# Nanobody substitutions against a Nocardia DUF4254 protein

The target was a DUF4254 domain-containing protein from Nocardia. Its binding site combined largely hydrophobic helical surfaces with two loops.

Target sequence: MRTSTRTLRPARLTDPSESLFPTGEALLSAIRGHHVGPHPLTSIAYQFGQLHQQQHLHGPARPVCPCRAELSRQTDLWVVDHVPPPHPEATLHSETLATVIDRLAVQQVQAFHLLMNAEPSDPIVHAAWYRLAELVDDYTDLTAAVAHRSRRLPCTARP

Starting nanobody (VHH): EVQLVESGGGLVQPGGSLRLSCAASGFTFSKYYMSWVRQAPGKGLEWIGRISDDGSTKYNPSLESLVTISRDNSKNTLYLQMNSLRAEDTATYYCARIGFRLSSGLFGFFDYWGQGTTVTVSS

The two are predicted to dock like this:
């Protein structure tokens, strides 16, 4: 395996017969804690979900481990280590994968909060779920393009 | 595969009570939010209420005093208790699972539905 600094077994997660990225549904399931599969990104998504659930209940003034910055860093490291080099003509996506997953987690926590606190017929509930579906489609399109090397993700963690 | 099977419907007199059950299989029931919905003959779907994975409930305000939703995660079963039933509560009652994606329509966040159980309130 060509992991430059450690001799770990990432091959199972990068097996050509398996998807490089979890599906949007797998991420959403992990964010809710329903099913956290073996892919490292689902474990990260679960932790984003826990972070945002706690902030939703207790407000942003209560720092709890794991922090958003550390989860973003773990995601960026996974990307560097596992995502194949893009084609020279690949277009640059404007956000890191960590930002994309973080946004999915924020939106899902909000959508479920609204569902439990408002009428299903309330336009705000429908709008929240519509927005969640859009973010899932965006994630799906992005990861497909990255896996086909036609898009590239921004490099490295940022403050 | 995901299955939801409602039972417990039937004929009941006005003022009576009835408890409906929904047996769930093919998924980790304890992790999912669940809902009850009904449809009176010739009418549209009416949401009754929902229950979270931790047991918190939210009800349609017009039905709140008449219904109680509960779950038994050890039996993979969702319940609807209905009291003080009236003729207008005659309907087919559906168990539904709240999914992660929106489909079309007003109830688009329900990804699986049972086949329903019919309750008839008649003197």
């Amino acid at each position: 395996m060509r992991t430059s600094t450690r001799t770990l077994r990432p091959a199972r997660l990068t097996d050509p017969s398996e998807s490089l990225f979890p599906t949007g549904e797998a991420l959403l399931s992990a964010i809710r804690g329903h099913h956290v599969g073996p892919h490292p990104l689902t474990s990260i998504a679960y932790q984003f979900g826990q972070l945002h659930q706690q902030q939703h209940l207790h407000g942003p003034a209560r720092p709890v481990c794991p922090c958003r910055a550390e989860l973003s860093r773990q995601t960026d490291l996974w990307v560097v280590d596992h995502v194949p080099p893009p084609h020279p003509e690949a277009t640059l996506h404007s956000e890191t994968l960590a930002t994309v997953i973080d946004r999915l987690a924020v939106q899902q926590v909000q959508a479920f909060h609204l569902l439990m606190n408002a009428e299903p017929s309330d336009p705000i509930v429908h709008a929240a779920w519509y927005r969640l579906a859009e973010l899932v489609d965006d994630y799906t399109d992005l990861t497909a393009a990255v896996a086909h090397r036609s898009r590239r993700l921004p490099c490295t963690a940022r403050p | 595969e995901v299955q939801l099977v409602e039972s417990g419907g039937g004929l009941v007199q006005p003022g009576g009570s009835l408890r409906l059950s929904c047996a769930a299989s093919g998924f980790t029931f304890s992790k999912y939010y669940m809902s009850w919905v009904r449809q009176a003959p010739g009418k549209g779907l009416e949401w009754i209420g929902r229950i979270s994975d931790d047991g918190s409930t939210k009800y349609n305000p017009s039905l709140e005093s008449l219904v109680t939703i509960s779950r038994d995660n050890s039996k993979n079963t969702l319940y609807l208790q209905m009291n003080s039933l009236r003729a207008e509560d005659t309907a087919t009652y559906y168990c539904a699972r709240i999914g992660f994606r929106l489909s079309s329509g007003l109830f688009g966040f329900f990804d699986y539905w049972g086949q329903g159980t019919t309750v008839t309130v008649s003197s």

Residues are numbered sequentially along each chain, not by an antibody scheme. All structures and binding effects here were computed, not measured. Each step modified the incumbent, the best design up to that point.

## Step 1: Y59K and I98W

Binder Y59 in CDR2 had no stable target contact, while I98 in CDR3 rested against target F112, L115 and W129. The predicted binding outlook was negative, and the pair was dropped. The variant could not be placed reliably on the target. Tryptophan may have crowded a space that fitted isoleucine, though its effect was not isolated.

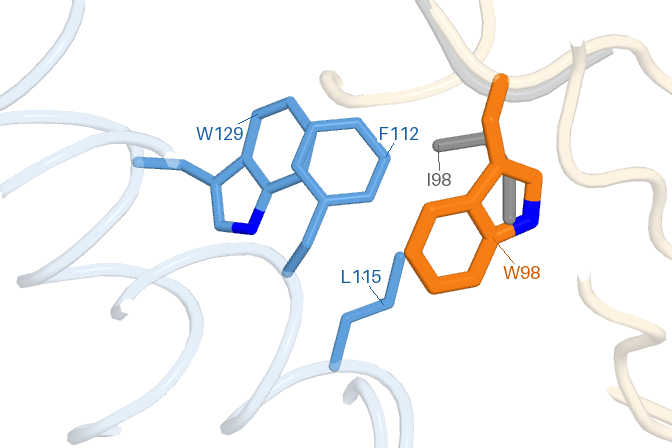
I98W overlaid on the incumbent's pose, with the old side chain gray, the new one orange, and target F112, L115 and W129 blue. The close-ups each come from a single predicted structure, whose polar contacts are dashed; the text counts only contacts that most of the models share.

## Step 2: R50L and K58F

In CDR2, R50 touched target L115 and M116 and hydrogen-bonded to the L115 backbone, while K58 lay against target M116 and N117. Against the incumbent, the pair was predicted to lose on binding and was discarded. Its pose was uncertain, leaving open whether the shorter leucine, the bulky phenylalanine or both fitted poorly.

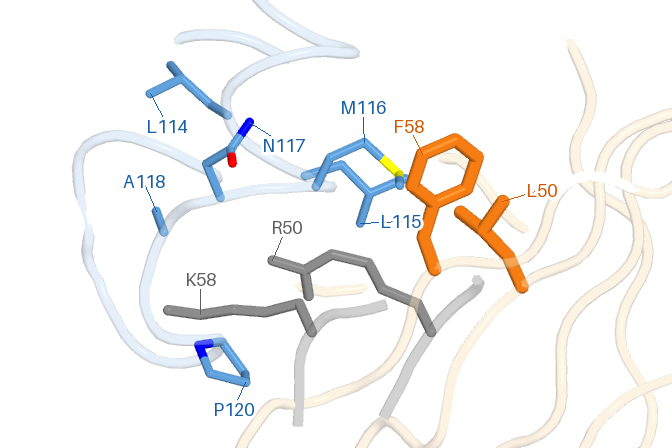
R50L and K58F beside target L115, M116, N117 and P120.

## Step 3: I98W and F109I

CDR3 residues I98 and F109 shared target L115 and W129. The former also met target F112, and the latter P120 and V125. Of the two designs, the better predicted binder was the incumbent, which stayed. No dependable pose emerged. A second loss involving I98W was consistent with crowding, but removing the aromatic ring of F109 could also have cost packing.

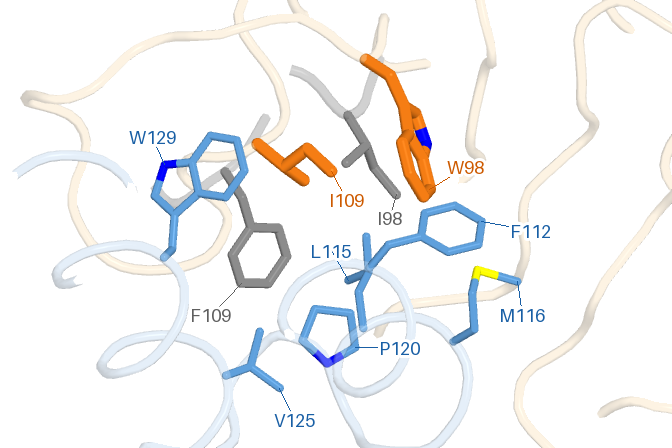
I98W and F109I among target F112, L115, P120, V125 and W129.

## Step 4: K31L and Y33Q

In CDR1, K31 met target H34 through packing and a backbone hydrogen bond. Binder Y33 hydrogen-bonded to target R32 and lay against R32, F112 and M116. The computed outlook for binding was negative, so neither substitution was kept. The geometry was unresolved, but glutamine plausibly could not replace tyrosine's broad packing surface.

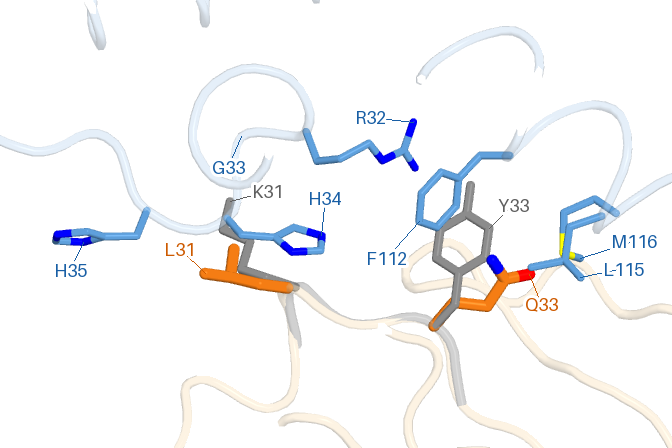
K31L and Y33Q overlaid on the incumbent's pose near target R32, H34, F112 and M116.

## Step 5: Y33L and K58D

Binder Y33 spanned target R32, F112 and M116, and binder K58 touched target M116 and N117. The pair was expected to lose to the incumbent on binding and was set aside. Without a trustworthy pose, both the missing tyrosine ring and the charge reversal remained possible causes.

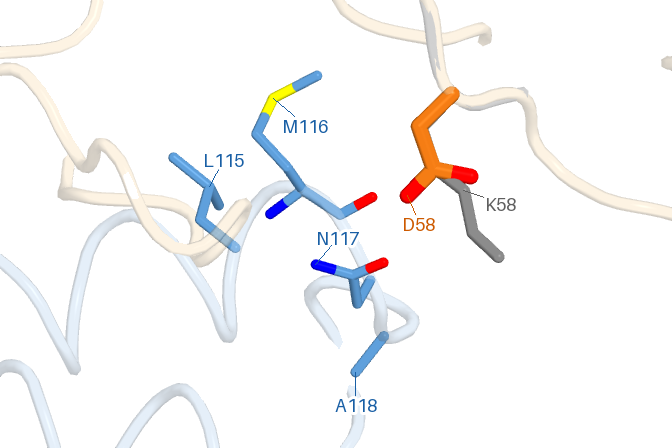
K58D superimposed on the incumbent's pose beside target M116, N117 and A118.

## Step 6: L106Y

L106 in CDR3 touched target loop residue S121. Neither the variant nor the incumbent was the clearly better predicted binder, so leucine stayed. Y106 kept that contact and added packing and a backbone hydrogen bond with target H126. Binder F109 also reached H126, while binder F100 lost target F112. These changes may have offset one another.

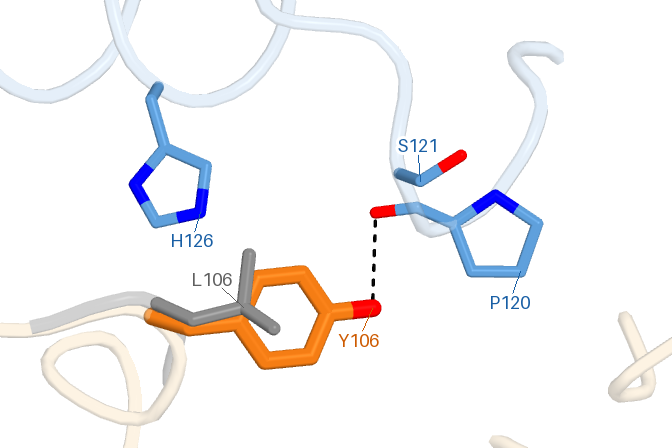
L106Y with target P120, S121 and H126.

## Step 7: K58E

Binder K58, which lay along target M116 and N117, was now changed alone. The predicted binding outlook was negative, and lysine was retained. No reliable pose showed why. However, phenylalanine, aspartate and glutamate here had all appeared in losing variants, suggesting that lysine's long, flexible chain and amine suited the entrance to this target loop.

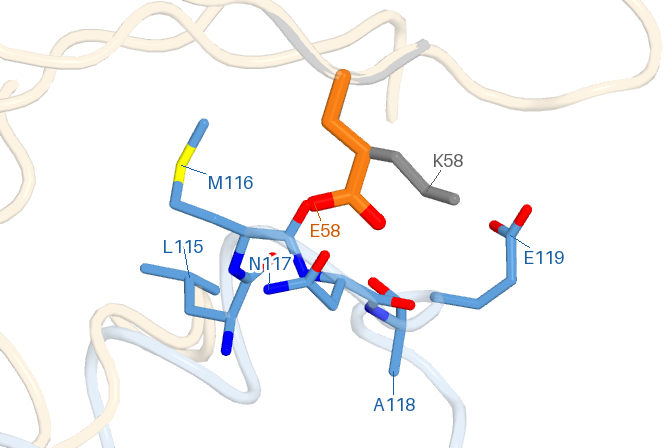
K58E overlaid on the incumbent's pose near target M116, N117, A118 and E119.

## Step 8: K31Q

Binder K31 leaned on target H34 and shared a backbone hydrogen bond with it. Against the incumbent, K31Q was predicted to tie on binding and was not adopted. Its contacts were uncertain, but the tie suggested that a long, neutral polar side chain could stand in for lysine.

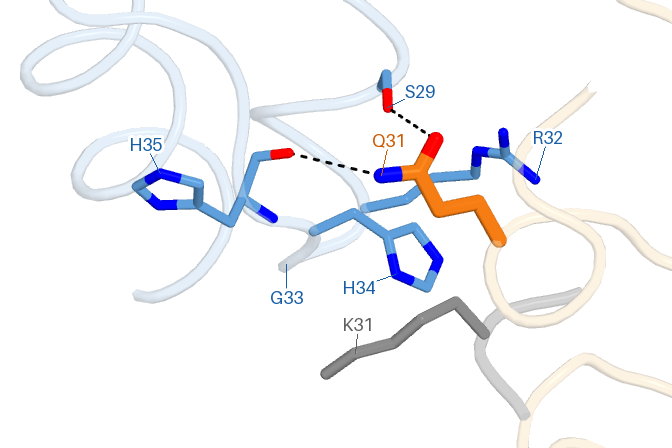
K31Q near target R32, G33, H34 and H35.

## Step 9: Y32P and F100P

Y32 in CDR1 touched target H34, and F100 in CDR3 covered target L28, S29 and F112. Of the two designs, the incumbent was expected to bind better and was kept. The variant had no well-defined placement. Proline restricts the backbone and lacks an amide hydrogen, so the substitutions may have distorted the loops as well as removing aromatic surface.

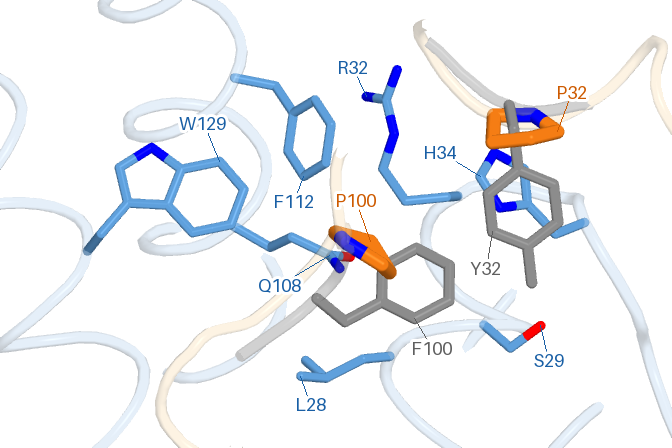
Y32P and F100P superimposed on the incumbent's pose near target L28, S29, H34 and F112.

## Step 10: R50M

Binder R50 contacted target L115 and M116, with a hydrogen bond to the L115 backbone. The computed binding outlook was positive, and the variant became the incumbent. M50 gave up the hydrogen bond but kept both neighbors and reached target P120. Elsewhere, binder F100 lost target F112.

Methionine probably suited this nonpolar patch by offering reach without burying a charge. Leucine had also removed the charge in step 2, but it is shorter and branched, and it came with K58F.

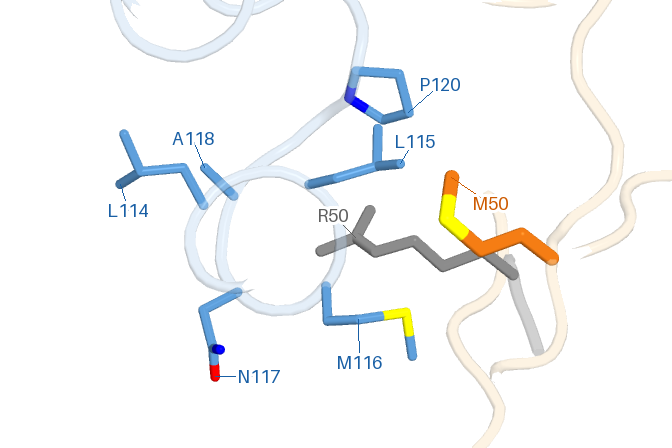
R50M beside target L115, M116 and P120.

## Step 11: L102I and Y112N

In CDR3, L102 sat against target H126, W129 and Y130, while binder Y112 touched target R6, outside the main site. Against the incumbent, the pair was predicted to win on binding, and both substitutions were carried forward. I102 kept the same partners, and N112 had no persistent contact. Isoleucine's branching may have fitted the aromatic patch better, but the contacts did not explain the gain, and neither substitution was tested alone.

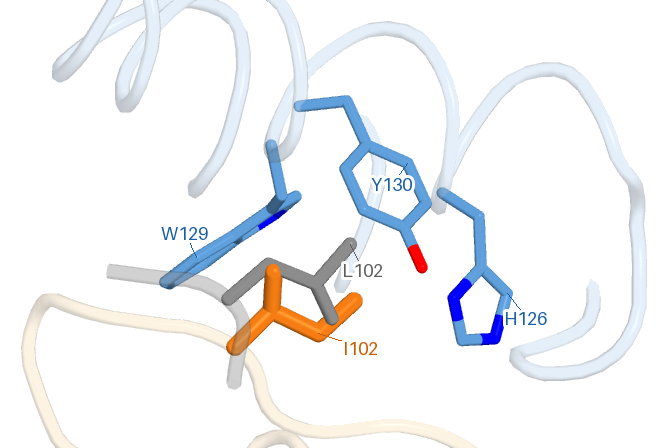
L102I against target H126, W129 and Y130.

## Step 12: F100L

Binder F100 now touched target L28, S29 and H34. Of the incumbent and the F100L variant, the better predicted binder was the variant, which took over. L100 held target L28 and S29 and exchanged H34 for R32, while neighboring binder R101 gained contact with target L28 and V136. A smaller hydrophobic side chain, free of proline's backbone constraint, may have let CDR3 settle against the helices.

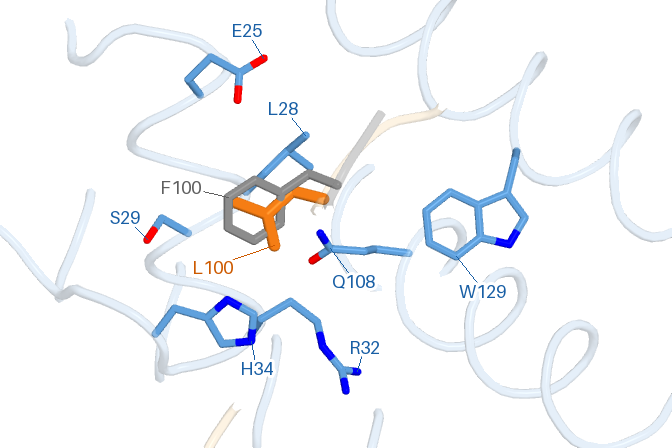
F100L among target L28, S29, R32 and H34.

## Step 13: S56N and R101L

S56 in CDR2 only grazed target M116. R101 in CDR3 formed salt bridges with target E25 and D137 and touched L28 and V136. The predicted outlook for binding was positive, and both substitutions were kept.

N56 remained at the fringe of the interface, whereas L101 gave up the salt bridges and nestled against target L28, L132 and A133. Exposed salt bridges often contribute little because water competes for the charges, so covering this hydrophobic patch may have been worth more. The contribution of S56N could not be separated out.

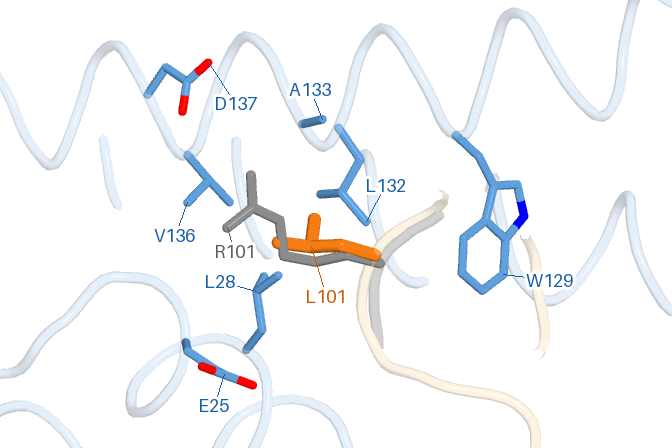
R101L with target E25, L28, L132, A133, V136 and D137.

## Step 14: K31D and N56S

Binder K31 still had its packing and backbone hydrogen bond with target H34, and binder N56 brushed target M116. Against the incumbent, the pair was predicted to lose heavily on binding and was rejected.

Both positions kept their contacts, and binder D53 gained a salt bridge to target R32. However, binder Y32 lost its hydrogen bond and packing with target H34, and binder L100 lost target S29. Since glutamine had been tolerated at position 31, the short, negative aspartate may have unsettled CDR1, although the reversion at position 56 could also have mattered.

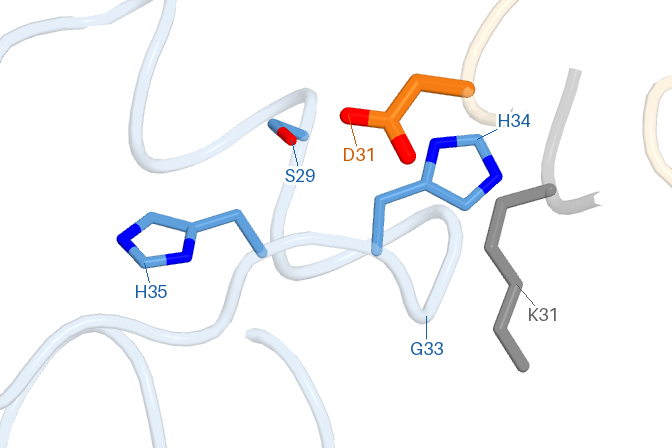
K31D near target S29, G33, H34 and H35.

## Step 15: L100I

Binder L100 lay against target L28, S29 and R32. Of the two designs, neither was predicted to bind clearly better, so the incumbent stood. I100 retained target L28 and S29 and traded R32 for E25. Binder K58 gained target P120, while binder L106 lost target S121. Position 100 appeared to accept either branching pattern at this size.

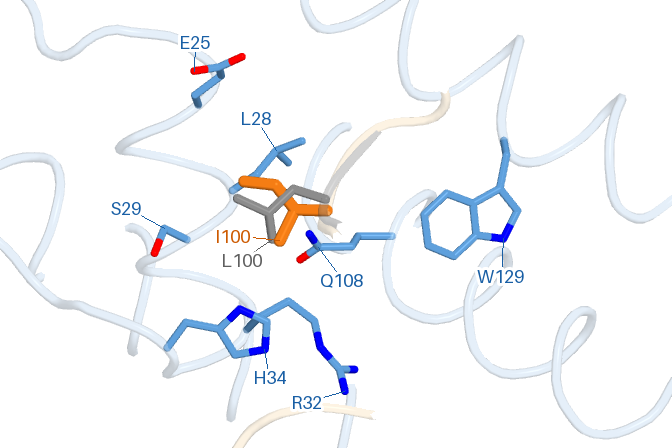
L100I among target E25, L28, S29 and R32.

## The resulting design

The best design came from step 13 and carried R50M, S56N, F100L, R101L, L102I and Y112N. It was predicted to bind far better than the start, with a confidently modelled interface.

Final sequence: EVQLVESGGGLVQPGGSLRLSCAASGFTFSKYYMSWVRQAPGKGLEWIGMISDDGNTKYNPSLESLVTISRDNSKNTLYLQMNSLRAEDTATYYCARIGLLISSGLFGFFDNWGQGTTVTVSS

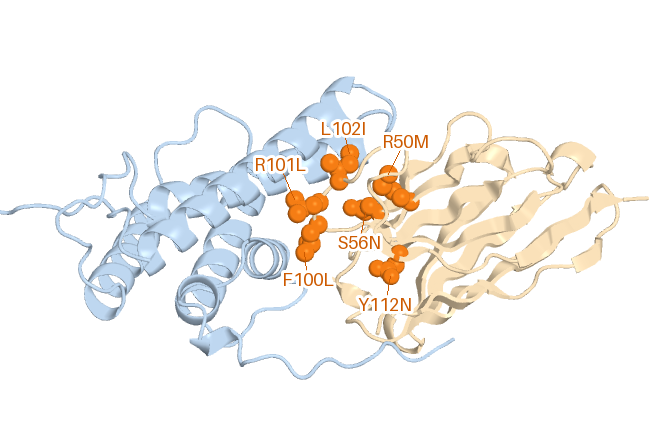
The final complex, with the target pale blue, the binder pale orange, and side chains that differ from the start as orange spheres.

## What this target wanted from a binder

The predictions favored a hydrophobic CDR3 across the target's helices: leucine or isoleucine at binder position 100 against target L28 and S29, and, as parts of winning pairs, L101 against target L28, L132 and A133 and I102 against target H126, W129 and Y130. Binder I98, F109 and the flexible, uncharged M50 converged on target L115.

Around this core, they favored keeping binder Y33 on target F112 and M116, K58 by target M116 and A118, and Y32 on target H34, with lysine or glutamine at position 31. Framework W47 and P61, never varied, met target P120 and E119 respectively.

They argued against glutamate at binder position 58 and, on evidence from paired substitutions only, against aspartate at 31 or 58, tryptophan at 98, proline at 32 or 100, and removing the rings at 33 or 109. Overall, well-fitted nonpolar packing tracked predicted binding better than added hydrogen bonds or salt bridges did.